# Interface variants of a minibinder against an Actinomycetota thioesterase family protein

The target, a thioesterase family protein from Actinomycetota, has the sequence: MTAIEPGLTNSQTYTVTDDMSPPHLPMKVLSTPDMIRLIEGTCLFGVQPHLPEGQTTVGIHVCVSHAASVASGDDIQIDAVLSEVDRKRLVFDVKVTSGDKLVSEGTHQRFIVG

The starting design is a 77-residue minibinder: DNKLERKVERLIAYLAEQYKEYGEEDPNFKVLKINIYVKGIKVVFKIIYTDKSRGGGEEVELFYVMIDDLVELAKKQ

Backbone model:
């Protein structure tokens, strides 16, 4: 079994696309729901290779800020660090940046199932 | 036909049992019940428990699982 320990990291760069925008507004900027989905994906895919076959994780908590807008066409970087492991509960510290802007920071928790 | 809906319901019940087992692995914890409801785009598992190391009063933990994640997992069954 591959060990899952605090300090495990995953960092991903995403280009914001028009379909990641609030559907009810004319502006093409990264919506909060889409940002959270990308955060969750970064955590999921960072830990999945370290799980035994047949196991995966489900998200159980998100607590993040959304402190800056990012236009469609601009990049974000999502940095996820596994900060706590409590049996099946995993806590990630997450940070989203775009260039030198802090877009989001906080935590995301996942639960191992399978 | 409600095949996918039934698969999602079974997955929710499975997750609730997993959360109970997780909680009760610590002998100080006793899970009293898990209330399950939908809020927006998430299913909420409200876990009501007691912790003897903290005086044995009722405490609450909330787990939030995206409906889309449940649907995708259920499709793989």
């Amino acid at each position: 079994m591959t060990a899952i320990e605090p300090g495990l990291t995953n960092s991903q760069t995403y280009t914001v696309t028009d379909d990641m925008s609030p559907p009810h507004l004319p502006m093409k900027v990264l919506s909060t729901p889409d940002m959270i989905r990308l955060i969750e994906g970064t955590c999921l895919f960072g830990v999945q290779p370290h799980l035994p076959e047949g196991q995966t994780t489900v998200g159980i908590h998100v607590c993040v800020s959304h402190a800056a807008s990012v236009a469609s066409g601009d990049d974000i970087q999502i940095d996820a660090v596994l900060s706590e492991v409590d049996r099946k509960r995993l806590v990630f510290d997450v940070k989203v940046t775009s260039g030198d802007k802090l877009v989001s920071e906080g935590t995301h928790q996942r639960f191992i199932v399978g | 036909d409600n095949k996918l809906e039934r698969k999602v319901e079974r997955l929710i019940a499975y997750l609730a049992e997993q959360y109970k087992e997780y909680g009760e692995e610590d002998p100080n914890f006793k899970v009293l019940k898990i209330n399950i409801y939908v809020k927006g785009i998430k299913v909420v598992f409200k876990i009501i428990y007691t912790d003897k190391s903290r005086g044995g009063g009722e405490e609450v933990e909330l787990f939030y699982v995206m409906i889309d994640d449940l649907v995708e997992l259920a499709k793989k069954q």

The site spans target strands carrying Ile60 and Phe111, a charged segment from Asp86 to Arg89, and a helix bearing Arg37 and Glu40. The binder's third strand pairs with the backbone of target Ile60, its first helix meets the charged segment, and its second helix approaches the target helix.

All structures and binding outcomes here are computed rather than measured. Each variant is made from, and compared with, the best design so far, termed the parent.

## 1. Tyr22Phe/Asp26Gly

The Tyr22Phe/Asp26Gly variant is predicted to bind far more weakly than the parent. Binder Tyr22 hydrogen-bonds to target Asp86 and Arg89 and lies against Arg87 and Phe111, whereas binder Asp26 only grazes target Arg87. The variant cannot be placed reliably. Either the missing hydroxyl or a more flexible loop could be responsible.

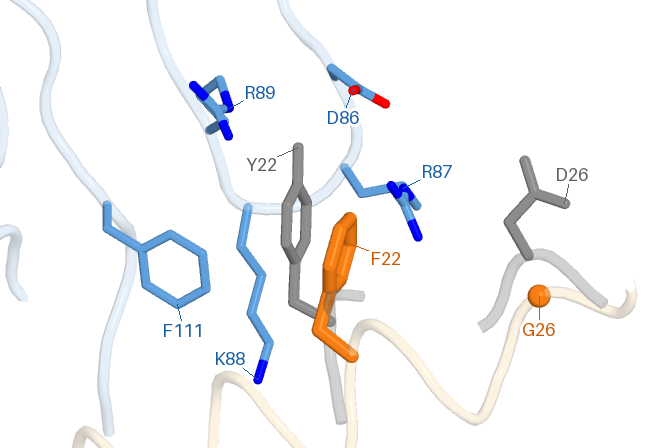
Tyr22Phe/Asp26Gly overlaid on the parent's pose, with old side chains gray, new ones orange, and target Asp86 to Arg89 and Phe111 blue. Dashes in these pictures mark polar contacts in a single prediction; the text follows the consensus of the predictions, so the two can differ.

## 2. Glu25His

With Glu25His, predicted affinity falls sharply. Binder Glu25 forms a salt bridge from the first helix to target Arg87, which a mostly neutral histidine is unlikely to replace. No dependable model of the new complex is available to check this inference.

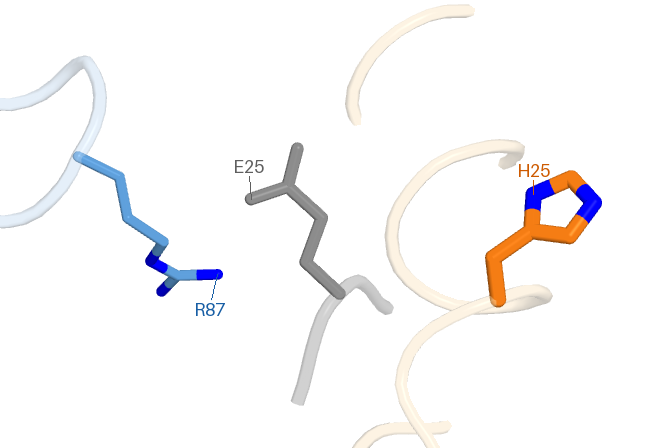
Glu25His overlaid on the parent's pose, beside target Arg87.

## 3. Tyr22Asp/Glu61Asp

The computed effect of Tyr22Asp/Glu61Asp on binding is strongly negative. Both original residues engage target Arg89, the tyrosine through packing and hydrogen bonding, the glutamate through a salt bridge. The aspartates may be too short to reach it, but the binding geometry is uncertain and their effects cannot be separated.

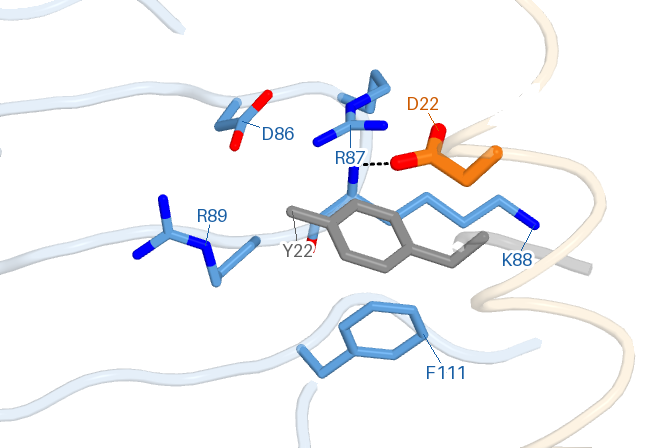
Tyr22Asp with target Asp86 to Arg89 and Phe111.

## 4. Met66Thr

Upon Met66Thr, the complex is predicted to form less readily. Binder Met66, on the third strand, only brushes target Glu40 in this parent, and the variant has no reliable placement. The contacts do not explain the loss.

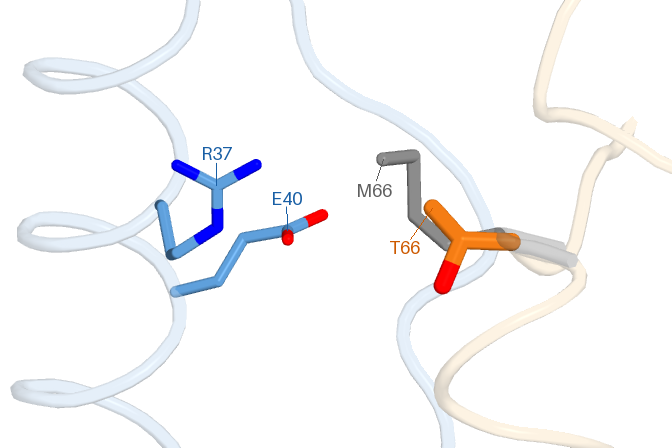
Met66Thr with target Arg37 and Glu40.

## 5. Lys42Trp/Tyr64Asn

The Lys42Trp/Tyr64Asn variant is predicted to bind more tightly and becomes the parent. On the binder's second strand, Lys42 makes no lasting contact, whereas Trp42 rests against target Val62. Binder Asn64 keeps the backbone hydrogen bond to target Ile60 but gives up the tyrosine's contact with His61. Added hydrophobic burial is a plausible cause, although this comparison isolates neither edit.

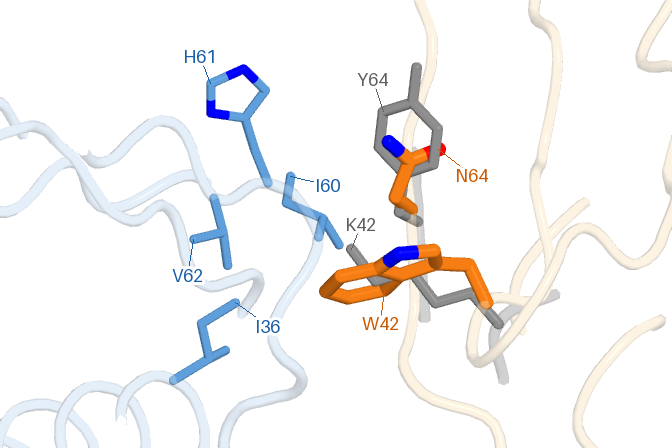
Lys42Trp/Tyr64Asn with target Ile36, Ile60, His61 and Val62.

## 6. Tyr22Asp/Asp69Asn

With Tyr22Asp/Asp69Asn, modelled affinity drops steeply. Binder Asp22 retains a backbone hydrogen bond with target Arg87 and touches Lys88 and Phe111, but the bonds to Asp86 and Arg89 disappear, as does the salt bridge from binder Glu25. At binder position 69, a hydrogen bond replaces a like-charge approach to target Glu40. Any benefit there appears outweighed by the disrupted first-helix contacts.

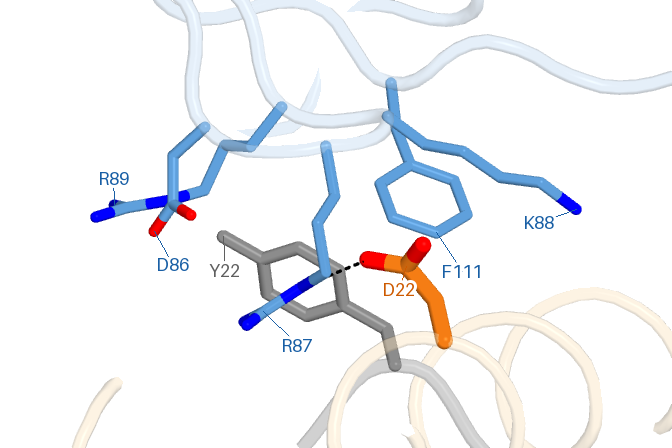
Tyr22Asp beside target Asp86 to Arg89 and Phe111.

## 7. Trp42Asn

The predicted effect of Trp42Asn is strongly negative. A small polar amide replaces the indole that covers target Val62, and no trustworthy bound arrangement emerges. This single edit shows that the modelled parent depends on its tryptophan, probably for the broad nonpolar surface.

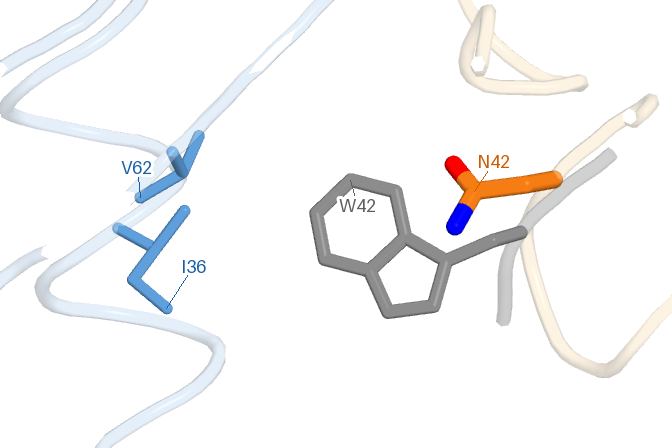
Trp42Asn with target Ile36 and Val62.

## 8. Phe63Leu

Upon Phe63Leu, the complex is expected to form less readily. Binder Phe63 extends from the third strand to target Ile60, Arg89 and Phe111, while leucine reaches only Ile60. Hydrophobicity alone seems insufficient, and the ring's size and flat face may be needed to span this patch.

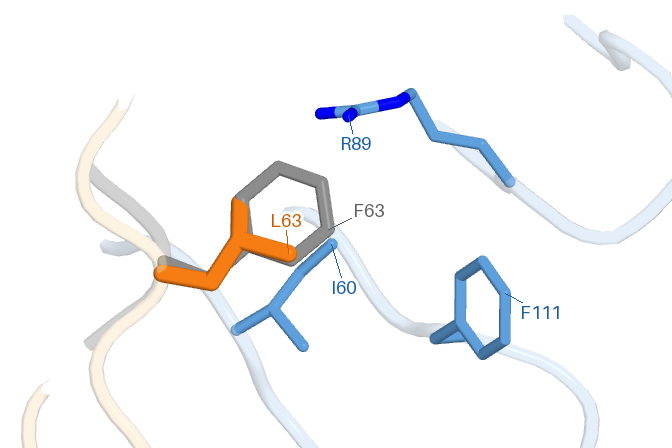
Phe63Leu with target Ile60, Arg89 and Phe111.

## 9. Asn64Met

The Asn64Met variant and the parent are predicted to bind about equally, so asparagine stays. Both residues hydrogen-bond to target Ile60 through main-chain atoms, which probably explains why such different side chains are interchangeable.

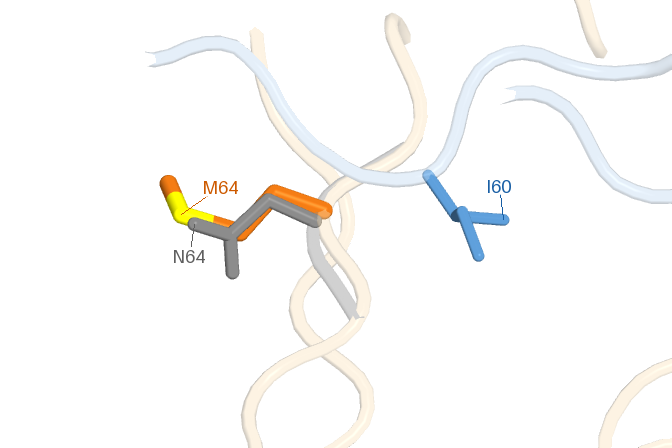
Asn64Met with target Ile60.

## 10. Tyr22Glu/Asn64Ala

With Tyr22Glu/Asn64Ala, predicted affinity decreases greatly. The variant's position on the target is unresolved. Alanine could in principle preserve the backbone bond to target Ile60, so suspicion falls on binder Glu22, which lacks the ring and would bring negative charge near target Asp86. Neither edit is tested alone.

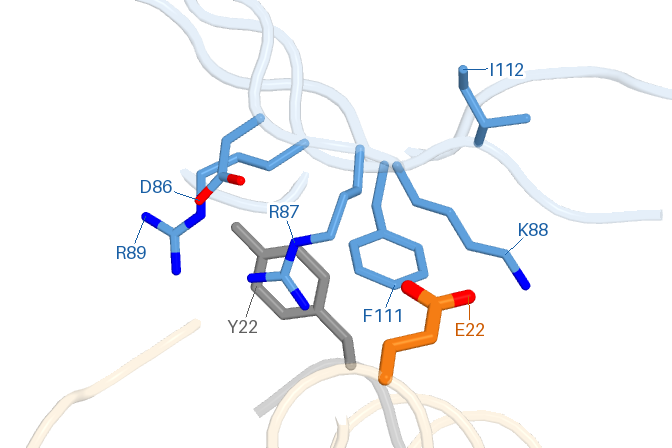
Tyr22Glu overlaid on the parent's pose, with target Asp86 to Arg89, Phe111 and Ile112.

## 11. Gln18Ile

The modelled effect of Gln18Ile is strongly unfavorable. Binder Gln18, in the first helix, hydrogen-bonds to target Lys88. Isoleucine has no side-chain acceptor and its branched shape may fit poorly, though the complex is too uncertain to confirm either explanation.

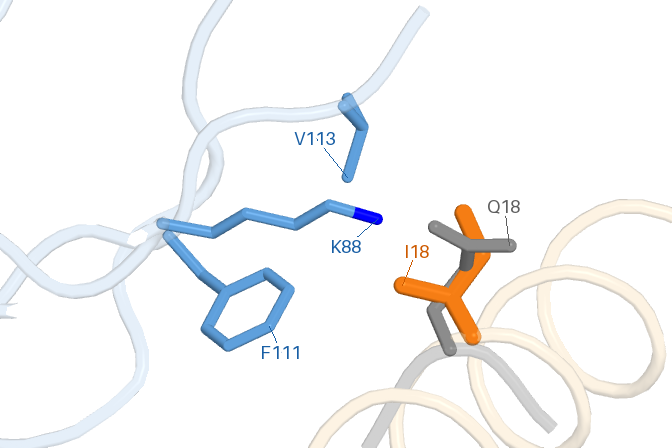
Gln18Ile with target Lys88, Phe111 and Val113.

## 12. Tyr22Asp/Glu25Lys

Upon Tyr22Asp/Glu25Lys, the complex is predicted to form far less readily. Binder Asp22 again lacks the hydrogen bonds to target Asp86 and Arg89. Binder Lys25 loses contact with target Arg87, consistent with repulsion between positive charges. Binder Leu15 and Trp42 gain contacts with target Val58 and Ile36, respectively, without compensating, and binder Tyr19 parts from target Ile60.

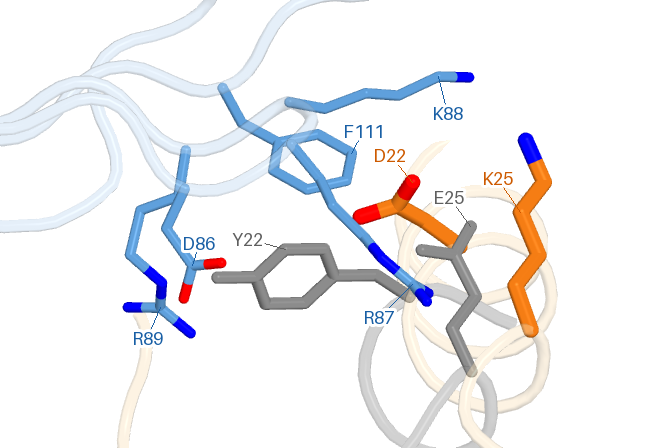
Tyr22Asp/Glu25Lys with target Asp86 to Arg89 and Phe111.

## 13. Tyr19Phe

The Tyr19Phe variant is predicted to bind more tightly and is carried forward. Either ring sits against target Ile60 and Phe111, so the contacts do not account for the gain. One possibility is that removing the hydroxyl lowers the cost of burying this first-helix residue on a nonpolar surface.

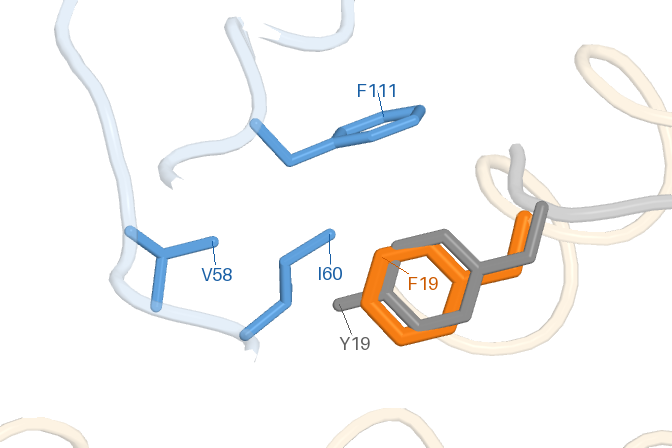
Tyr19Phe with target Val58, Ile60 and Phe111.

## 14. Asp69Glu

With Asp69Glu, computed affinity increases, and the variant becomes the parent. This second-helix residue remains near the like-charged target Glu40, but now contacts target Val58, hydrogen-bonds to the Gly59 backbone and forms a salt bridge with Arg110. The extra methylene apparently brings the same charge within reach of favorable partners.

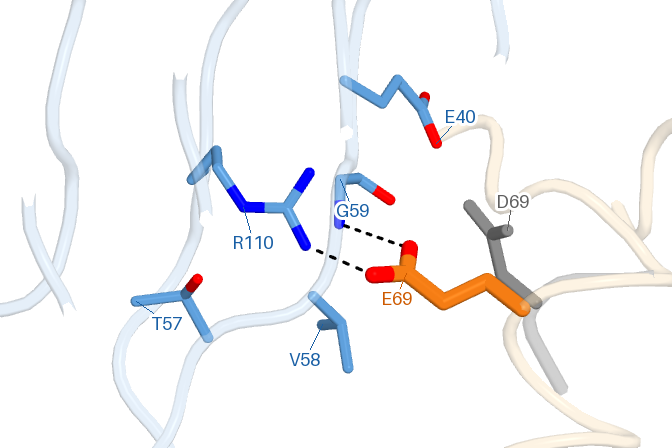
Asp69Glu with target Glu40, Thr57, Val58, Gly59 and Arg110.

## 15. Asp68Ser/Leu73Arg

The predicted effect of Asp68Ser/Leu73Arg is negative. In the binder's second helix, Ser68 forfeits the salt bridge to target Arg37. Binder Arg73 trades packing against target Val58 for a hydrogen bond to the Thr57 backbone and sits near the positive Arg110. Binder Gln18 and Tyr22 also lose some of their original hydrogen bonds, despite gains elsewhere on the first helix. Either edit could contribute.

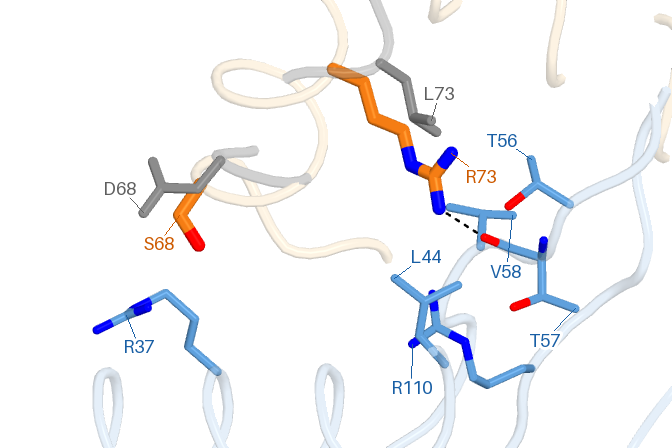
Asp68Ser/Leu73Arg with target Arg37, Thr57, Val58 and Arg110.

## 16. Glu25Asp/Leu73Tyr

Upon Glu25Asp/Leu73Tyr, the modelled complex forms less readily. Binder Asp25 keeps the charge but no longer engages target Arg87, presumably because it is shorter. Binder Tyr73 hydrogen-bonds to target Thr56 and the Thr57 backbone instead of covering Val58. Contacts also rearrange at binder Tyr14, Leu15, Gln18 and Tyr22, so no single cause can be assigned.

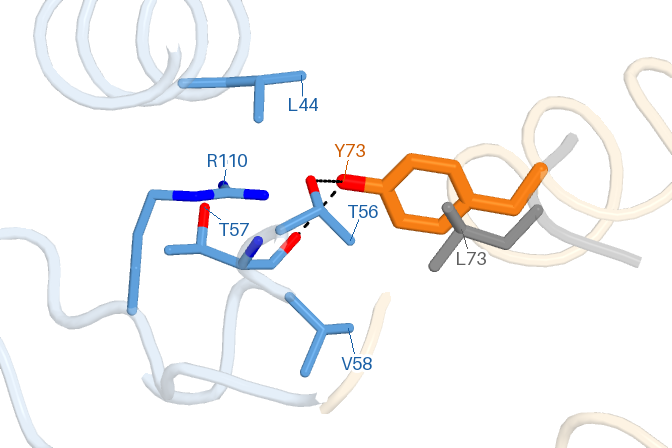
Leu73Tyr with target Leu44, Thr56, Thr57, Val58 and Arg110.

## 17. Leu62Asp

The Leu62Asp variant is predicted to bind about as well as the parent, which is retained. Both residues merely skim target Ile60, suggesting that this third-strand side chain contributes little. Neighboring binder Phe63 picks up a contact with target Phe111 that the current parent lacks, without evident benefit.

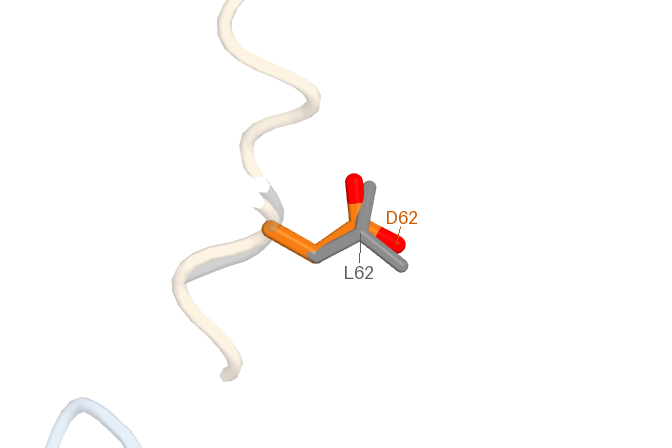
Leu62Asp, with no target residue near enough to be drawn.

## 18. Met66Lys

With Met66Lys, predicted affinity decreases. In this parent, binder Met66 lies along target Ile36, Arg37 and Glu40. Lysine forms a salt bridge with Glu40 but leaves the others, while binder Ile41 and Trp42 separate from target Pro33 and Ile36, respectively. The charge pair seems not to repay the lost packing.

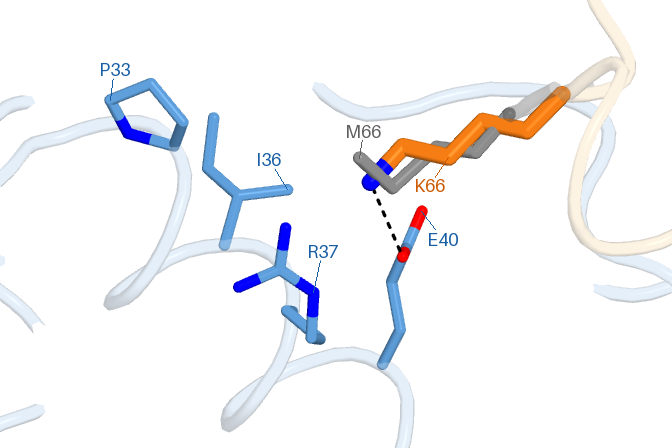
Met66Lys with target Pro33, Ile36, Arg37 and Glu40.

## 19. Met66Trp

The computed effect of Met66Trp is strongly negative. Tryptophan still touches target Ile36 and Glu40 but loses Arg37, and binder Ile41 and Trp42 again lose their contacts with the target helix. The rigid indole may hold apart surfaces that a flexible methionine allows to close.

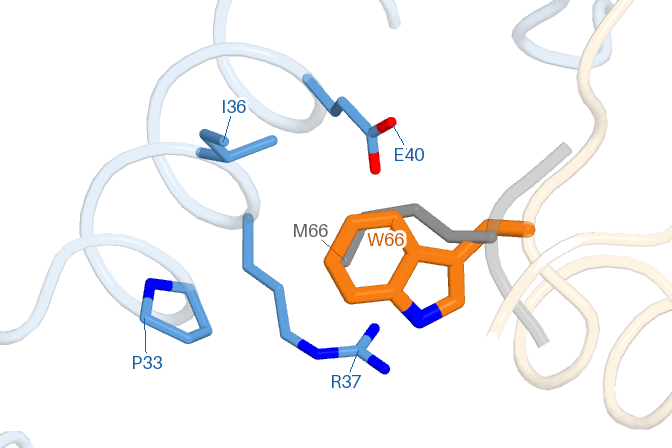
Met66Trp with target Pro33, Ile36, Arg37 and Glu40.

## The resulting design and the target's preferences

The best design carries Tyr19Phe/Lys42Trp/Tyr64Asn/Asp69Glu. Its interface is modelled with confidence, and its predicted binding is far better than that of the start.

Its sequence is: DNKLERKVERLIAYLAEQFKEYGEEDPNFKVLKINIYVKGIWVVFKIIYTDKSRGGGEEVELFNVMIDELVELAKKQ

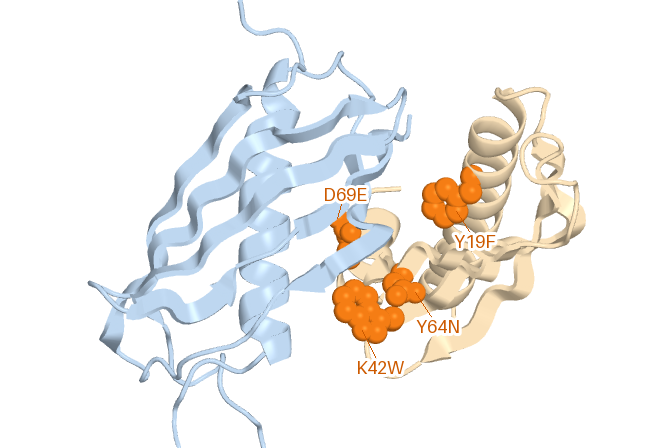
The whole final complex, with the target pale blue, the binder pale orange and side chains that differ from the start as orange spheres.

Against the target's charged segment, the predictions favor polar side chains with sufficient reach: binder Gln18 for target Lys88, binder Tyr22 for target Asp86 and Arg89, and binder Glu25 for target Arg87. Every variant replacing Tyr22 fares much worse, although each carries another edit. Binder Glu69 is preferred to aspartate near target Arg110, and binder Glu61 and Asp68 retain salt bridges whose separate value is untested.

On the nonpolar surfaces, the predictions favor phenylalanine at binder positions 19 and 63 around target Ile60, tryptophan at binder position 42 over target Ile36 and Val62, and a flexible methionine at binder position 66 against the target helix. Binder position 62 tolerates aspartate, and position 64, which binds through its backbone, accepts asparagine or methionine.

The predictions disfavor shrinking the binder's rings at 42 and 63, removing its polar partners for the charged segment, and placing threonine, lysine or tryptophan at 66. Exchanging nonpolar packing for a new polar bond also fares poorly at binder position 66 and, less conclusively, at Leu73, which covers target Val58.